The target is an acyl-CoA thioesterase from Sphingomonadales: MADSFRMALNPAPEDIDENGHVNNIVYVKWLQDVATSHWAAIAPAEAQARYLWVISRQEIDYRAPSFAGETLQAETWAENPKGARFDRYTRITGPDGSLRVQAKTTWVIMDRELKRPARLRPELIALFLKS

The starting binder is an antibody Fv, with heavy (HC) and light (LC) variable domains: VH: EVQLVESGGGVVQPGGSLRLSCAASGFTVSNNSMHWVRQAPGKGLEWVSVIYANRVGPYYADSVKGRFSISRDDSKNSLYLQMNSLRTEDTALYYCAKIEALYIPTQKSTSYAMGVWGQGTTVTVSS VL: QSVLTQPPSASGTPGQRVTISCSGSSSNIIAIFINWYQQLPGTAPKLLIYSNDNRPSGVPDRFSGSKSGTSASLAISGLQSEDEADYYCAALGDDNKWVFGGGTKLTVL

This is the structural model for those sequences.
């Protein structure tokens, strides 16, 4: 089974627009929060100190609105590692089980010291693709 | 005890209309995602429609969109399917189903599946 | 157009292990968690597996699910005659609509 990471998302009052919906820019923030939380949960301290991730492409589908007072659930996983690139999929669902947002984000792993893309070595890939 | 009982099926000519009902007990329909699923004789399951709890949707299968309408009546704790412009290919056993929120302790998360089903009501569309 | 494909039939003898596959033709569908349903003759479907590999209370542990990449599987070990039924995979699509696979008729020889 592909290893996935789950996280609750709770809209704050400032996240809600005048239509009573979670603002689309908040989802962009949440997608980053979920990705960084996943990395923080699975990566050894050495890897976190050596590497950082930057986005090269993000595709976001806004499927249904979310509302104040809801607790949403994000689920994220990574697939298709190639060179320095890894595809991250994220789904955000409401307490009614409906899909609110889905996204595909292409991340590039960077070496902090050398300031350039690093190669995704097998041990790094294994952190995301637990067998 | 959670139960769903469908009714309102029958025989109708092509182009006709029919309204199916699903009476729920043991839970509140308005707080839950509710579905219609059909099964033509000798065929597989086909999802028809959903109404979600938080004003999300409703959504319909392409085969019925524009002809069928899902709704609920909170005072009667019931789900409905209004079927208009019926066709012979709409002949089926129609189930209503409730989404179950299924906790996964090892992941501290919730998954969703149609976990409660009625026995179905039969719709026959023929001349 | 179905986005979940199952073999139309499967068979086994009592005591054996049988698997039923479910595959999608779209990466969006494959990224969605798969549920499995058992439908005994003349009865409503019963939830058997949810979220790829979780069993609801009351489902025997000889039923198990898995998902790898573009394919999901239902496995039945210690096959019994009462396992003769139709089996469906299902998923919530990326458009808030649900889809069922075409179903697999399991025959116990």
């Amino acid at each position: 089974m592909a290893d996935s990471f789950r996280m609750a998302l709770n809209p704050a009052p400032e996240d809600i627009d005048e239509n009573g919906h979670v603002n689309n820019i908040v989802y962009v923030k949440w997608l980053q929060d979920v990705a960084t939380s996943h990395w923080a949960a699975i990566a050894p301290a050495e890897a976190q100190a050596r590497y950082l991730w930057v986005i090269s492409r993000q595709e976001i589908d806004y499927r249904a609105p979310s509302f104040a007072g809801e607790t949403l659930q994000a689920e994220t996983w990574a697939e298709n590692p190639k060179g320095a690139r890894f595809d991250r999929y994220t789904r955000i669902t409401g307490p009614d089980g409906s899909l609110r947002v889905q996204a595909k984000t292409t991340w590039v792993i960077m070496d902090r010291e050398l300031k350039r893309p690093a190669r995704l070595r097998p041990e790094l890939i294994a952190l995301f693709l637990k067998s | 005890e959670v139960q769903l009982v469908e009714s309102g099926g029958g025989v109708v000519q092509p182009g006709g209309s029919l309204r199916l009902s699903c009476a729920a007990s043991g839970f509140t329909v308005s707080n839950n995602s509710m579905h219609w699923v059909r099964q033509a004789p000798g065929k597989g399951l086909e999802w028809v429609s959903v109404i979600y709890a938080n004003r999300v949707g409703p959504y319909y299968a392409d085969s019925v969109k524009g002809r069928f309408s899902i709704s609920r009546d909170d005072s009667k704790n019931s789900l409905y399917l209004q079927m208009n412009s019926l066709r012979t290919e709409d002949t089926a056993l129609y189930y209503c189903a409730k989404i179950e929120a299924l906790y996964i302790p090892t992941q501290k998360s919730t998954s969703y599946a149609m976990g409660v089903w009625g026995q179905g009501t039969t719709v026959t569309v023929s001349s | 157009q179905s986005v979940l494909t199952q073999p139309p039939s499967a068979s086994g003898t009592p005591g054996q292990r049988v698997t039923i596959s479910c595959s999608g033709s779209s990466s969006n569908i494959i990224a969605i968690f798969i549920n499995w349903y058992q439908q005994l003759p003349g009865t409503a479907p019963k939830l058997l597996i949810y979220s790829n590999d979780n069993r609801p209370s009351g489902v025997p542990d000889r039923f198990s699910g898995s998902k790898s990449g573009t394919s999901a599987s239902l496995a039945i070990s210690g096959l019994q005659s009462e396992d003769e039924a139709d089996y469906y995979c299902a998923a919530l699509g990326d458009d808030n609509k649900w889809v069922f696979g075409g179903g697999t008729k399991l025959t116990v020889l």

The site combines strand residues of the target, including Arg6, Gln73, Glu75, Trp77 and Arg91, with loop residues, chiefly in the stretches from Arg63 to Glu70 and from Gly94 to Leu99. Antibody residues carry HC or LC and are numbered sequentially along each chain, while residues without a prefix belong to the target. All structures and changes in binding here come from a computational model's assessment of predicted interfaces, and none is measured. Each variant is built on, and compared with, the best design so far, which we call the template.

The first variant has leucine in place of LC Asn96, in CDR-L3, and by the model it is far less likely to bind. The asparagine lies against Ser98 and Leu99 and hydrogen-bonds to the Leu99 backbone. Leucine is similar in size but has no polar group to offer that backbone, which may be the trouble. The variant cannot be placed reliably on the target, so its own contacts are unknown.

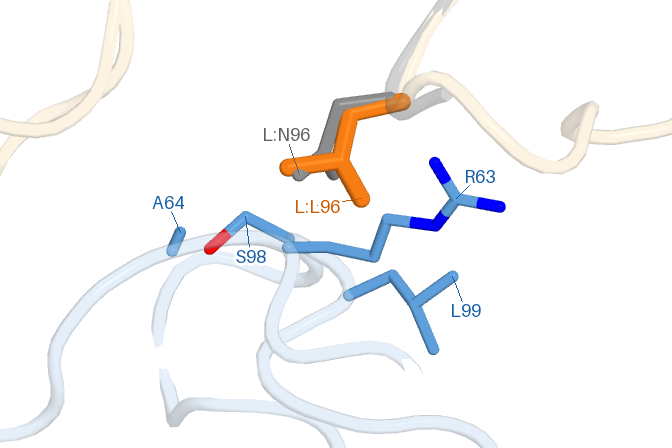
Leucine in place of LC Asn96, laid onto the template's pose near Ser98 and Leu99, with the old side chain gray, the new one orange and target residues blue. In every panel, a dashed line is a polar contact in that particular model; the description keeps to bonds found in a majority of the models.

Asparagine in place of HC Tyr59, in CDR-H2, makes predicted binding much less likely, again with no dependable pose. The tyrosine only grazes Arg63 and Ala64, so its contacts do not explain a loss this large. The ring may help support the antibody's own loops.

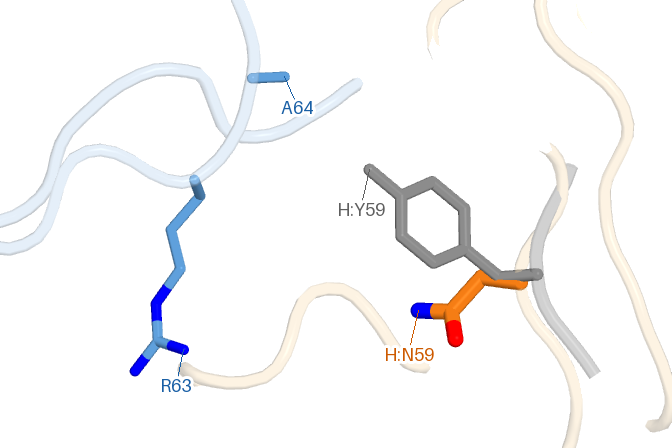
Asparagine in place of HC Tyr59, with Arg63 and Ala64.

The next variant combines threonine in place of HC Ala53, isoleucine in place of HC Gln107 and aspartate in place of LC Asn52. The model finds it about as likely to bind as the template, which stays as it is. In CDR-H2, the threonine hydrogen-bonds to Asp96, which the alanine hardly reached. In CDR-H3, the isoleucine still rests against Arg6 but cannot make the glutamine's hydrogen bond to it. The aspartate, in CDR-L2, gives up a faint contact with Met1, and a hydrogen bond to Gln73 passes from the HC Thr110 backbone to HC Ser109. Gains and losses may simply cancel.

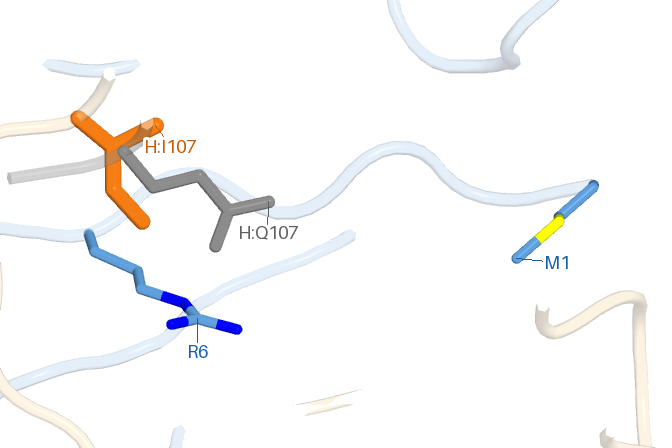
Isoleucine in place of HC Gln107, with Met1 and Arg6.

With tyrosine in place of HC Ser109, in CDR-H3, the design is more likely to bind, by the model, and becomes the template. The serine touched and hydrogen-bonded to Arg6. The tyrosine forgoes that bond but spreads across Arg6, Gln73 and Glu75, and nearby HC Tyr112 gains a hydrogen bond to the Pro95 backbone. Long polar side chains on strands offer a fair amount of surface for a ring to lie on, and covering it seems to be worth more than the serine's bond.

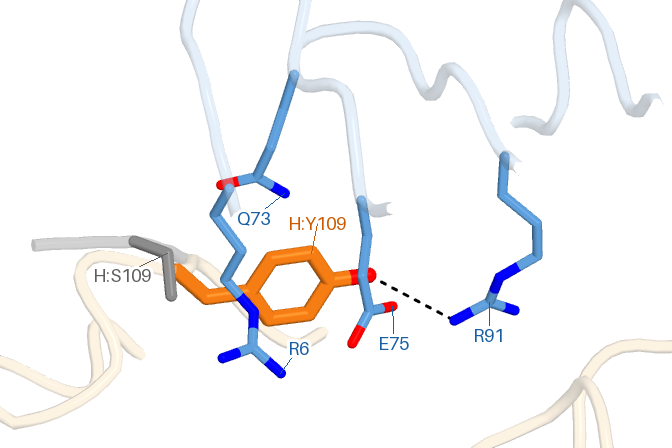
Tyrosine in place of HC Ser109, with Arg6, Gln73, Glu75 and Arg91.

Isoleucine in place of HC Val56, in CDR-H2, leaves the modelled likelihood of binding essentially unchanged. The valine sits against Ala64, and the slightly longer isoleucine also reaches Phe67 and Arg100. Either branched hydrophobic residue appears to suit this spot, but the extra reach brings no evident benefit, and the valine stays.

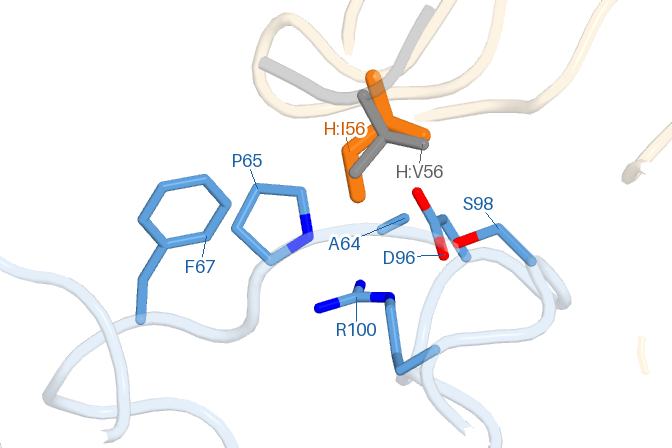
Isoleucine in place of HC Val56, with Ala64, Phe67 and Arg100 among the surrounding residues.

Glutamate in place of HC Pro105, asparagine in place of HC Tyr112 and glutamine in place of LC Asn96 together make a variant that the model considers far less likely to bind. No trustworthy pose emerges. In the template, HC Tyr112 lies along Pro95, Asp96 and Gly97 and hydrogen-bonds to the backbone of Gly94 and Pro95, while LC Asn96 holds the same target loop at Leu99. The proline has no lasting contact, though it may stiffen CDR-H3. The variant thus disturbs both chains' hold on one loop, but we cannot apportion the blame.

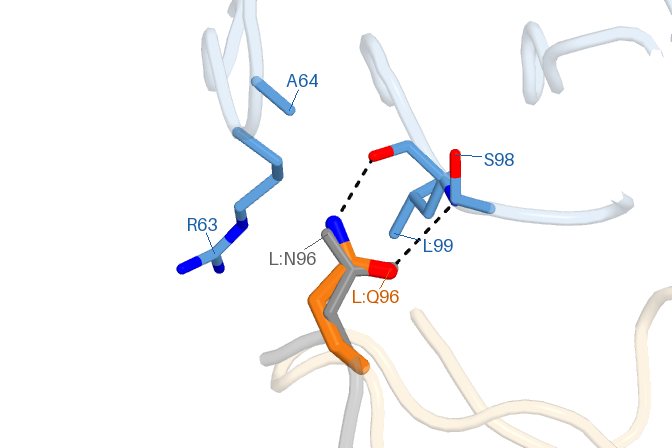
Glutamine in place of LC Asn96, with Arg63, Ala64, Ser98 and Leu99.

Histidine in place of LC Phe33, in CDR-L1, makes binding far more likely in the model's view, and this variant is the new template. The phenylalanine merely leaned on Glu75, whereas the histidine keeps that contact and adds a hydrogen bond. A carboxylate is poorly served by a nonpolar ring, so the gain probably comes from giving it a donor while keeping a flat side chain in the same place.

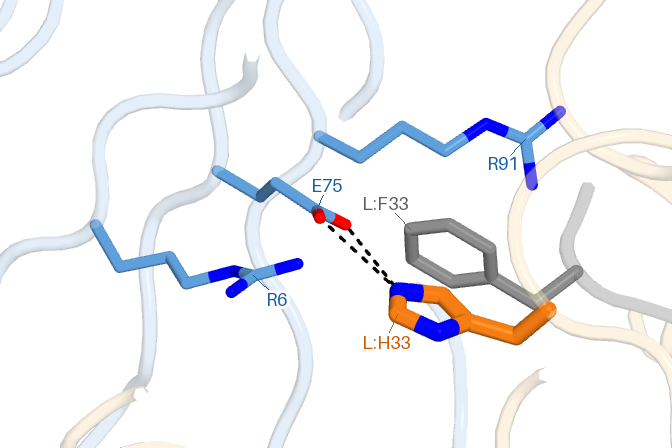
Histidine in place of LC Phe33, with Arg6, Glu75 and Arg91.

Aspartate in place of LC Asn96 is predicted to be much less likely to bind, and its position on the target is unresolved. Aspartate has almost the shape of asparagine, but it trades the amide NH2 for a negatively charged oxygen. If the asparagine donates its hydrogen bond to the Leu99 carbonyl, that would explain why neither aspartate nor leucine can stand in for it.

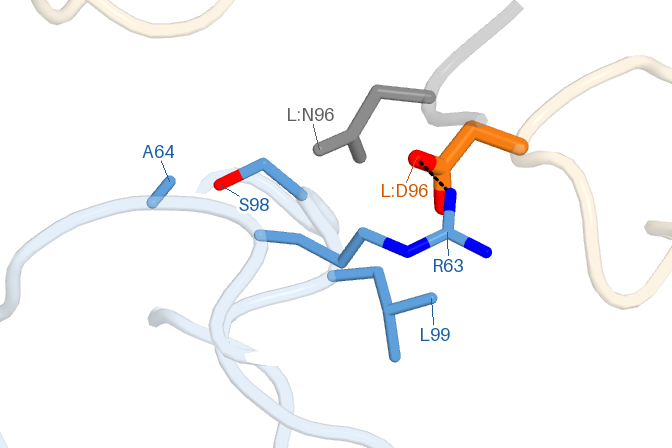
Aspartate in place of LC Asn96, with Arg63, Ala64, Ser98 and Leu99.

Another variant brings together serine in place of HC Asn54, methionine in place of HC Ile99 and valine in place of LC Ile32. By the model it is more likely to bind, and all three mutations pass into the template. The asparagine, in CDR-H2, touched Phe67 and hydrogen-bonded to Glu70. The serine instead engages Asp96 through both its backbone and its hydroxyl, and neighbouring HC Val56 now meets Phe67 and Arg100. The methionine only brushes Asp96 and Gly97, little more than the isoleucine did. In CDR-L1, the valine keeps the contact with Trp77 and adds Arg91. A closer hold on Asp96 is an attractive explanation, but no variant isolates any of these gains.

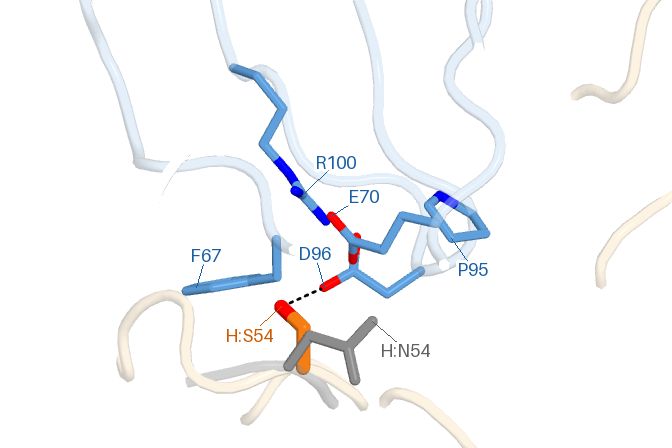
Serine in place of HC Asn54, with Phe67, Glu70 and Asp96 among the nearby residues.

Glycine in place of HC Arg55, asparagine in place of HC Tyr112 and phenylalanine in place of LC His33, taken together, sharply lower the predicted likelihood of binding. The glycine loses the arginine's contact with Phe67. The asparagine touches only Gly97, giving up the tyrosine's cover of Pro95 and Asp96 and its backbone hydrogen bond. The phenylalanine lies against Arg6 and Glu75 without bonding to the carboxylate. Elsewhere, HC Tyr109 leaves Glu75 and LC Asp94 loses its salt bridge to Arg63, while LC Ile30 reaches Arg91 and LC Lys67 reaches Met1. The earlier comparison of phenylalanine with histidine suggests that this reversal accounts for at least part of the loss.

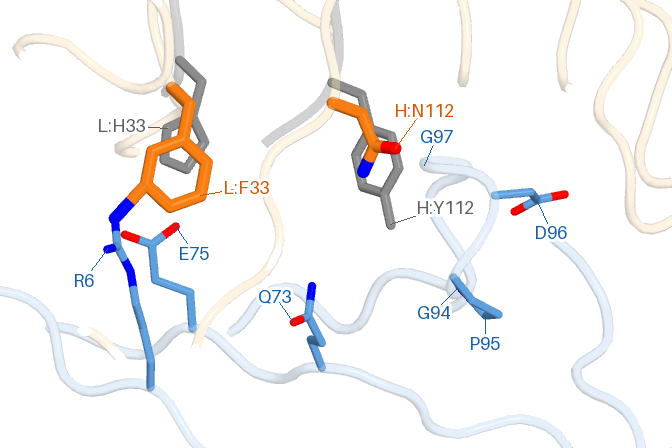
Asparagine in place of HC Tyr112 and phenylalanine in place of LC His33, with Arg6, Gln73, Glu75 and Gly94 through Gly97.

Leucine in place of LC Asn96, now on the current template, is once more far less likely to bind by the model and yields no reliable pose. The improvements elsewhere apparently cannot make up for removing the amide that bonds to the Leu99 backbone.

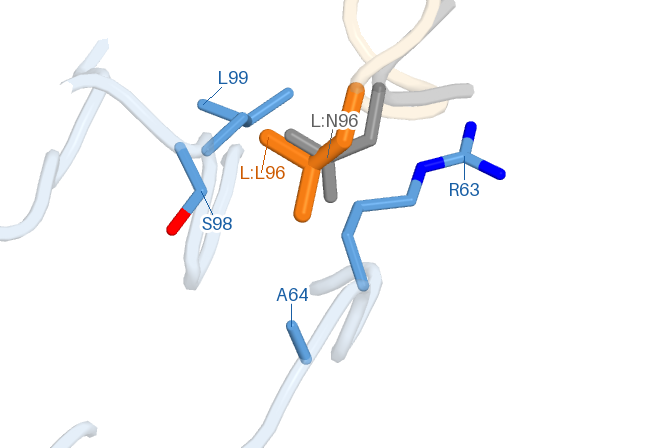
Leucine in place of LC Asn96, laid onto the template's pose beside Arg63, Ala64, Ser98 and Leu99.

Serine in place of HC Tyr109 restores the starting residue, and the model rates binding as much less likely. The serine recovers its hydrogen bond to Arg6 but leaves Gln73 and Glu75 uncovered. The antibody also shifts on the target, parting HC Val56 from Phe67 and LC Val32 from Arg91. This suggests that the tyrosine helps set the orientation of the whole Fv.

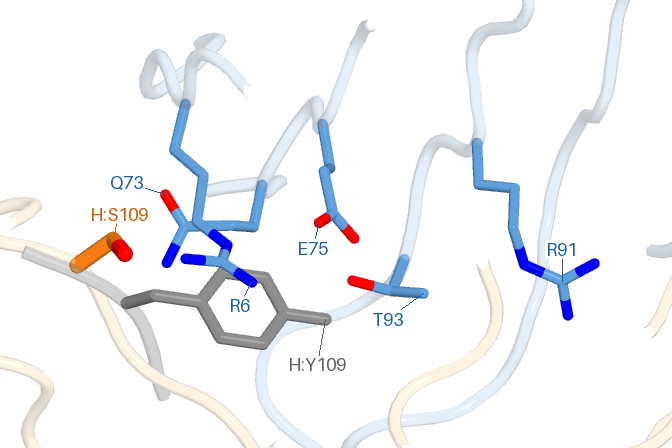
Serine in place of HC Tyr109, with Arg6, Gln73, Glu75, Arg91 and Thr93.

With glutamine alone in place of LC Asn96, predicted binding is less likely, though the drop is smaller than with leucine or aspartate. Glutamine keeps the hydrogen bond to the Leu99 backbone, consistent with a need for an amide. However, the longer side chain trades Ser98 for Arg63, and the salt bridge between Arg63 and LC Asp94 disappears. Length seems to matter here as well as chemistry.

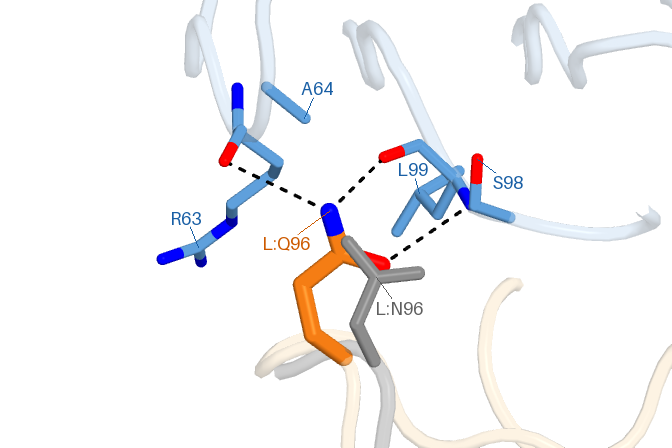
Glutamine in place of LC Asn96, with Arg63, Ala64, Ser98 and Leu99.

Histidine in place of HC Ser33, in CDR-H1, gives a design far less likely to bind, according to the model. The serine hydrogen-bonds to the Asp96 backbone, whereas the histidine only presses against that residue. The backbone bond from HC Ser54 to Asp96 also goes, as do the contacts of HC Val56 with Phe67 and Ser98. The ring is probably too bulky and props CDR-H2 away from the target.

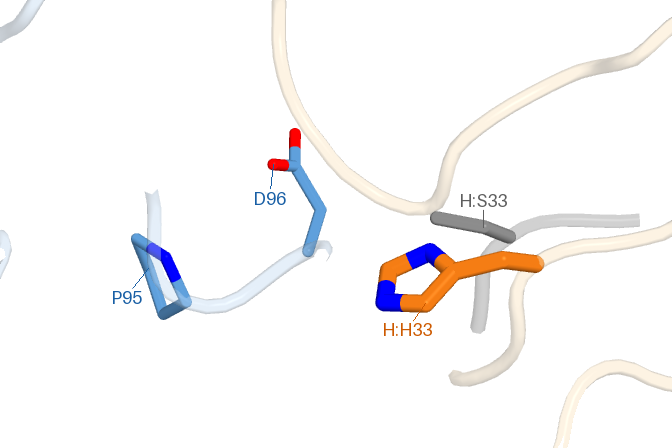
Histidine in place of HC Ser33, with Pro95 and Asp96.

A variant with threonine in place of HC Ser33, glycine in place of HC Tyr112 and aspartate in place of LC Leu92 is also modelled as far less likely to bind. The threonine preserves the bond to the Asp96 backbone. The aspartate, in CDR-L3, forms a salt bridge with Arg91, where the leucine only skimmed Arg91, Gly97 and Leu99. The glycine, though, keeps none of the tyrosine's contacts with Pro95 through Gly97. That is the most visible loss, although burying a new charge could also carry a cost.

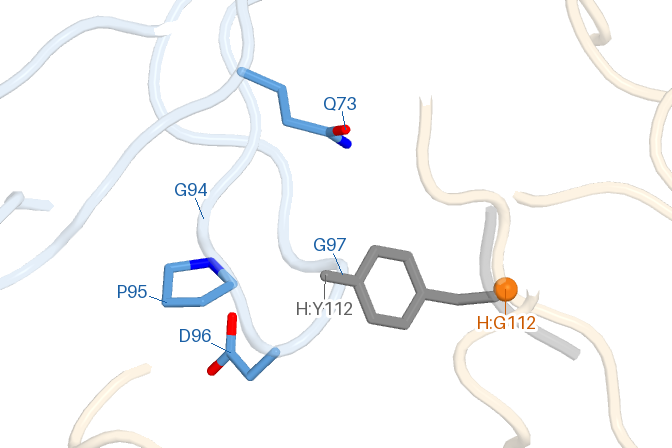
Glycine in place of HC Tyr112, with Gln73 and Gly94 through Gly97.

Glycine in place of HC Tyr52, methionine in place of HC Ser54 and threonine in place of HC Val56 make binding much less likely by the model, which cannot settle on a pose. In the template, the tyrosine lies against Asp96 and Ser98, the serine bonds to Asp96, and the valine nestles among Ala64, Phe67, Ser98 and Arg100. The mutations remove a ring, swap a small hydroxyl for a long nonpolar chain and make a hydrophobic contact more polar, all within CDR-H2. Any of these could contribute.

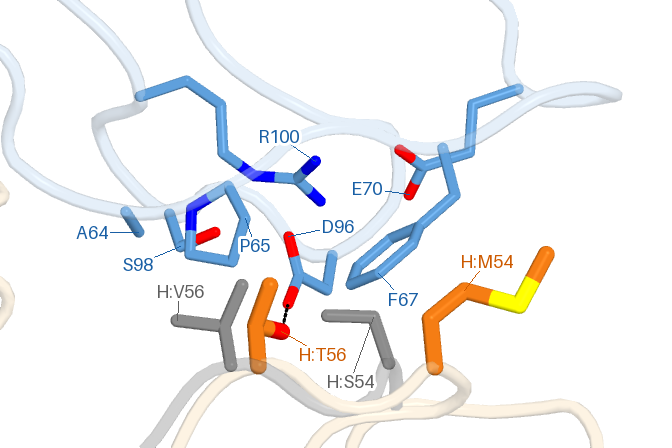
Threonine in place of HC Val56 and methionine in place of HC Ser54, with Ala64, Phe67, Asp96, Ser98 and Arg100 among the residues drawn.

The best design overall carries HC Ser54, HC Met99, HC Tyr109, LC Val32 and LC His33. By the model it is far more likely to bind than the starting antibody, and its interface is predicted with confidence.

Its sequence is: VH: EVQLVESGGGVVQPGGSLRLSCAASGFTVSNNSMHWVRQAPGKGLEWVSVIYASRVGPYYADSVKGRFSISRDDSKNSLYLQMNSLRTEDTALYYCAKMEALYIPTQKYTSYAMGVWGQGTTVTVSS VL: QSVLTQPPSASGTPGQRVTISCSGSSSNIIAVHINWYQQLPGTAPKLLIYSNDNRPSGVPDRFSGSKSGTSASLAISGLQSEDEADYYCAALGDDNKWVFGGGTKLTVL

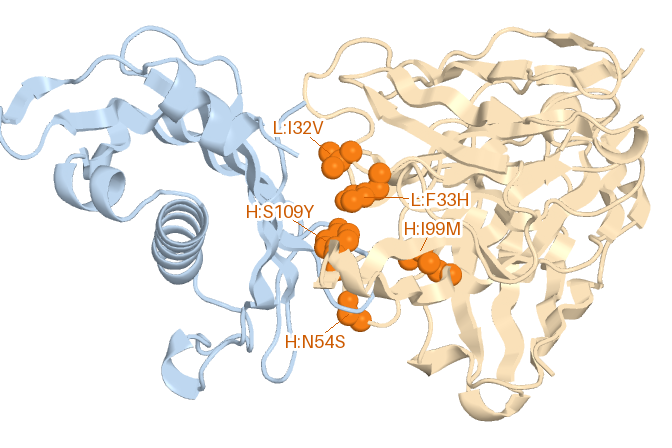
The whole final complex, with the target pale blue, the binder pale orange and the side chains that differ from the start shown as orange spheres.

The predictions favor a binder that holds the target's Gly94 to Leu99 loop closely, largely through its backbone. That means small hydroxyl side chains at HC 33 and probably HC 54 for Asp96, and asparagine at LC 96 for Leu99. Tyrosines at HC 52 and HC 112 flank the loop and look worth keeping, although they are only ever replaced alongside other mutations. On the strands, the model prefers a broad ring at HC 109 across Arg6, Gln73 and Glu75, and a ring that can hydrogen-bond to Glu75 at LC 33. Around these, valine or isoleucine suits HC 56 near Ala64 and Phe67, and the favored designs keep the salt bridge from LC Asp94 to Arg63.

The changes to avoid, by the same predictions, are bulk at HC 33, a nonpolar, charged or longer residue at LC 96, a nonpolar ring at LC 33, and small replacements for the interface tyrosines, including HC Tyr59 despite its slight contact. An added contact or salt bridge does not by itself promise better predicted binding.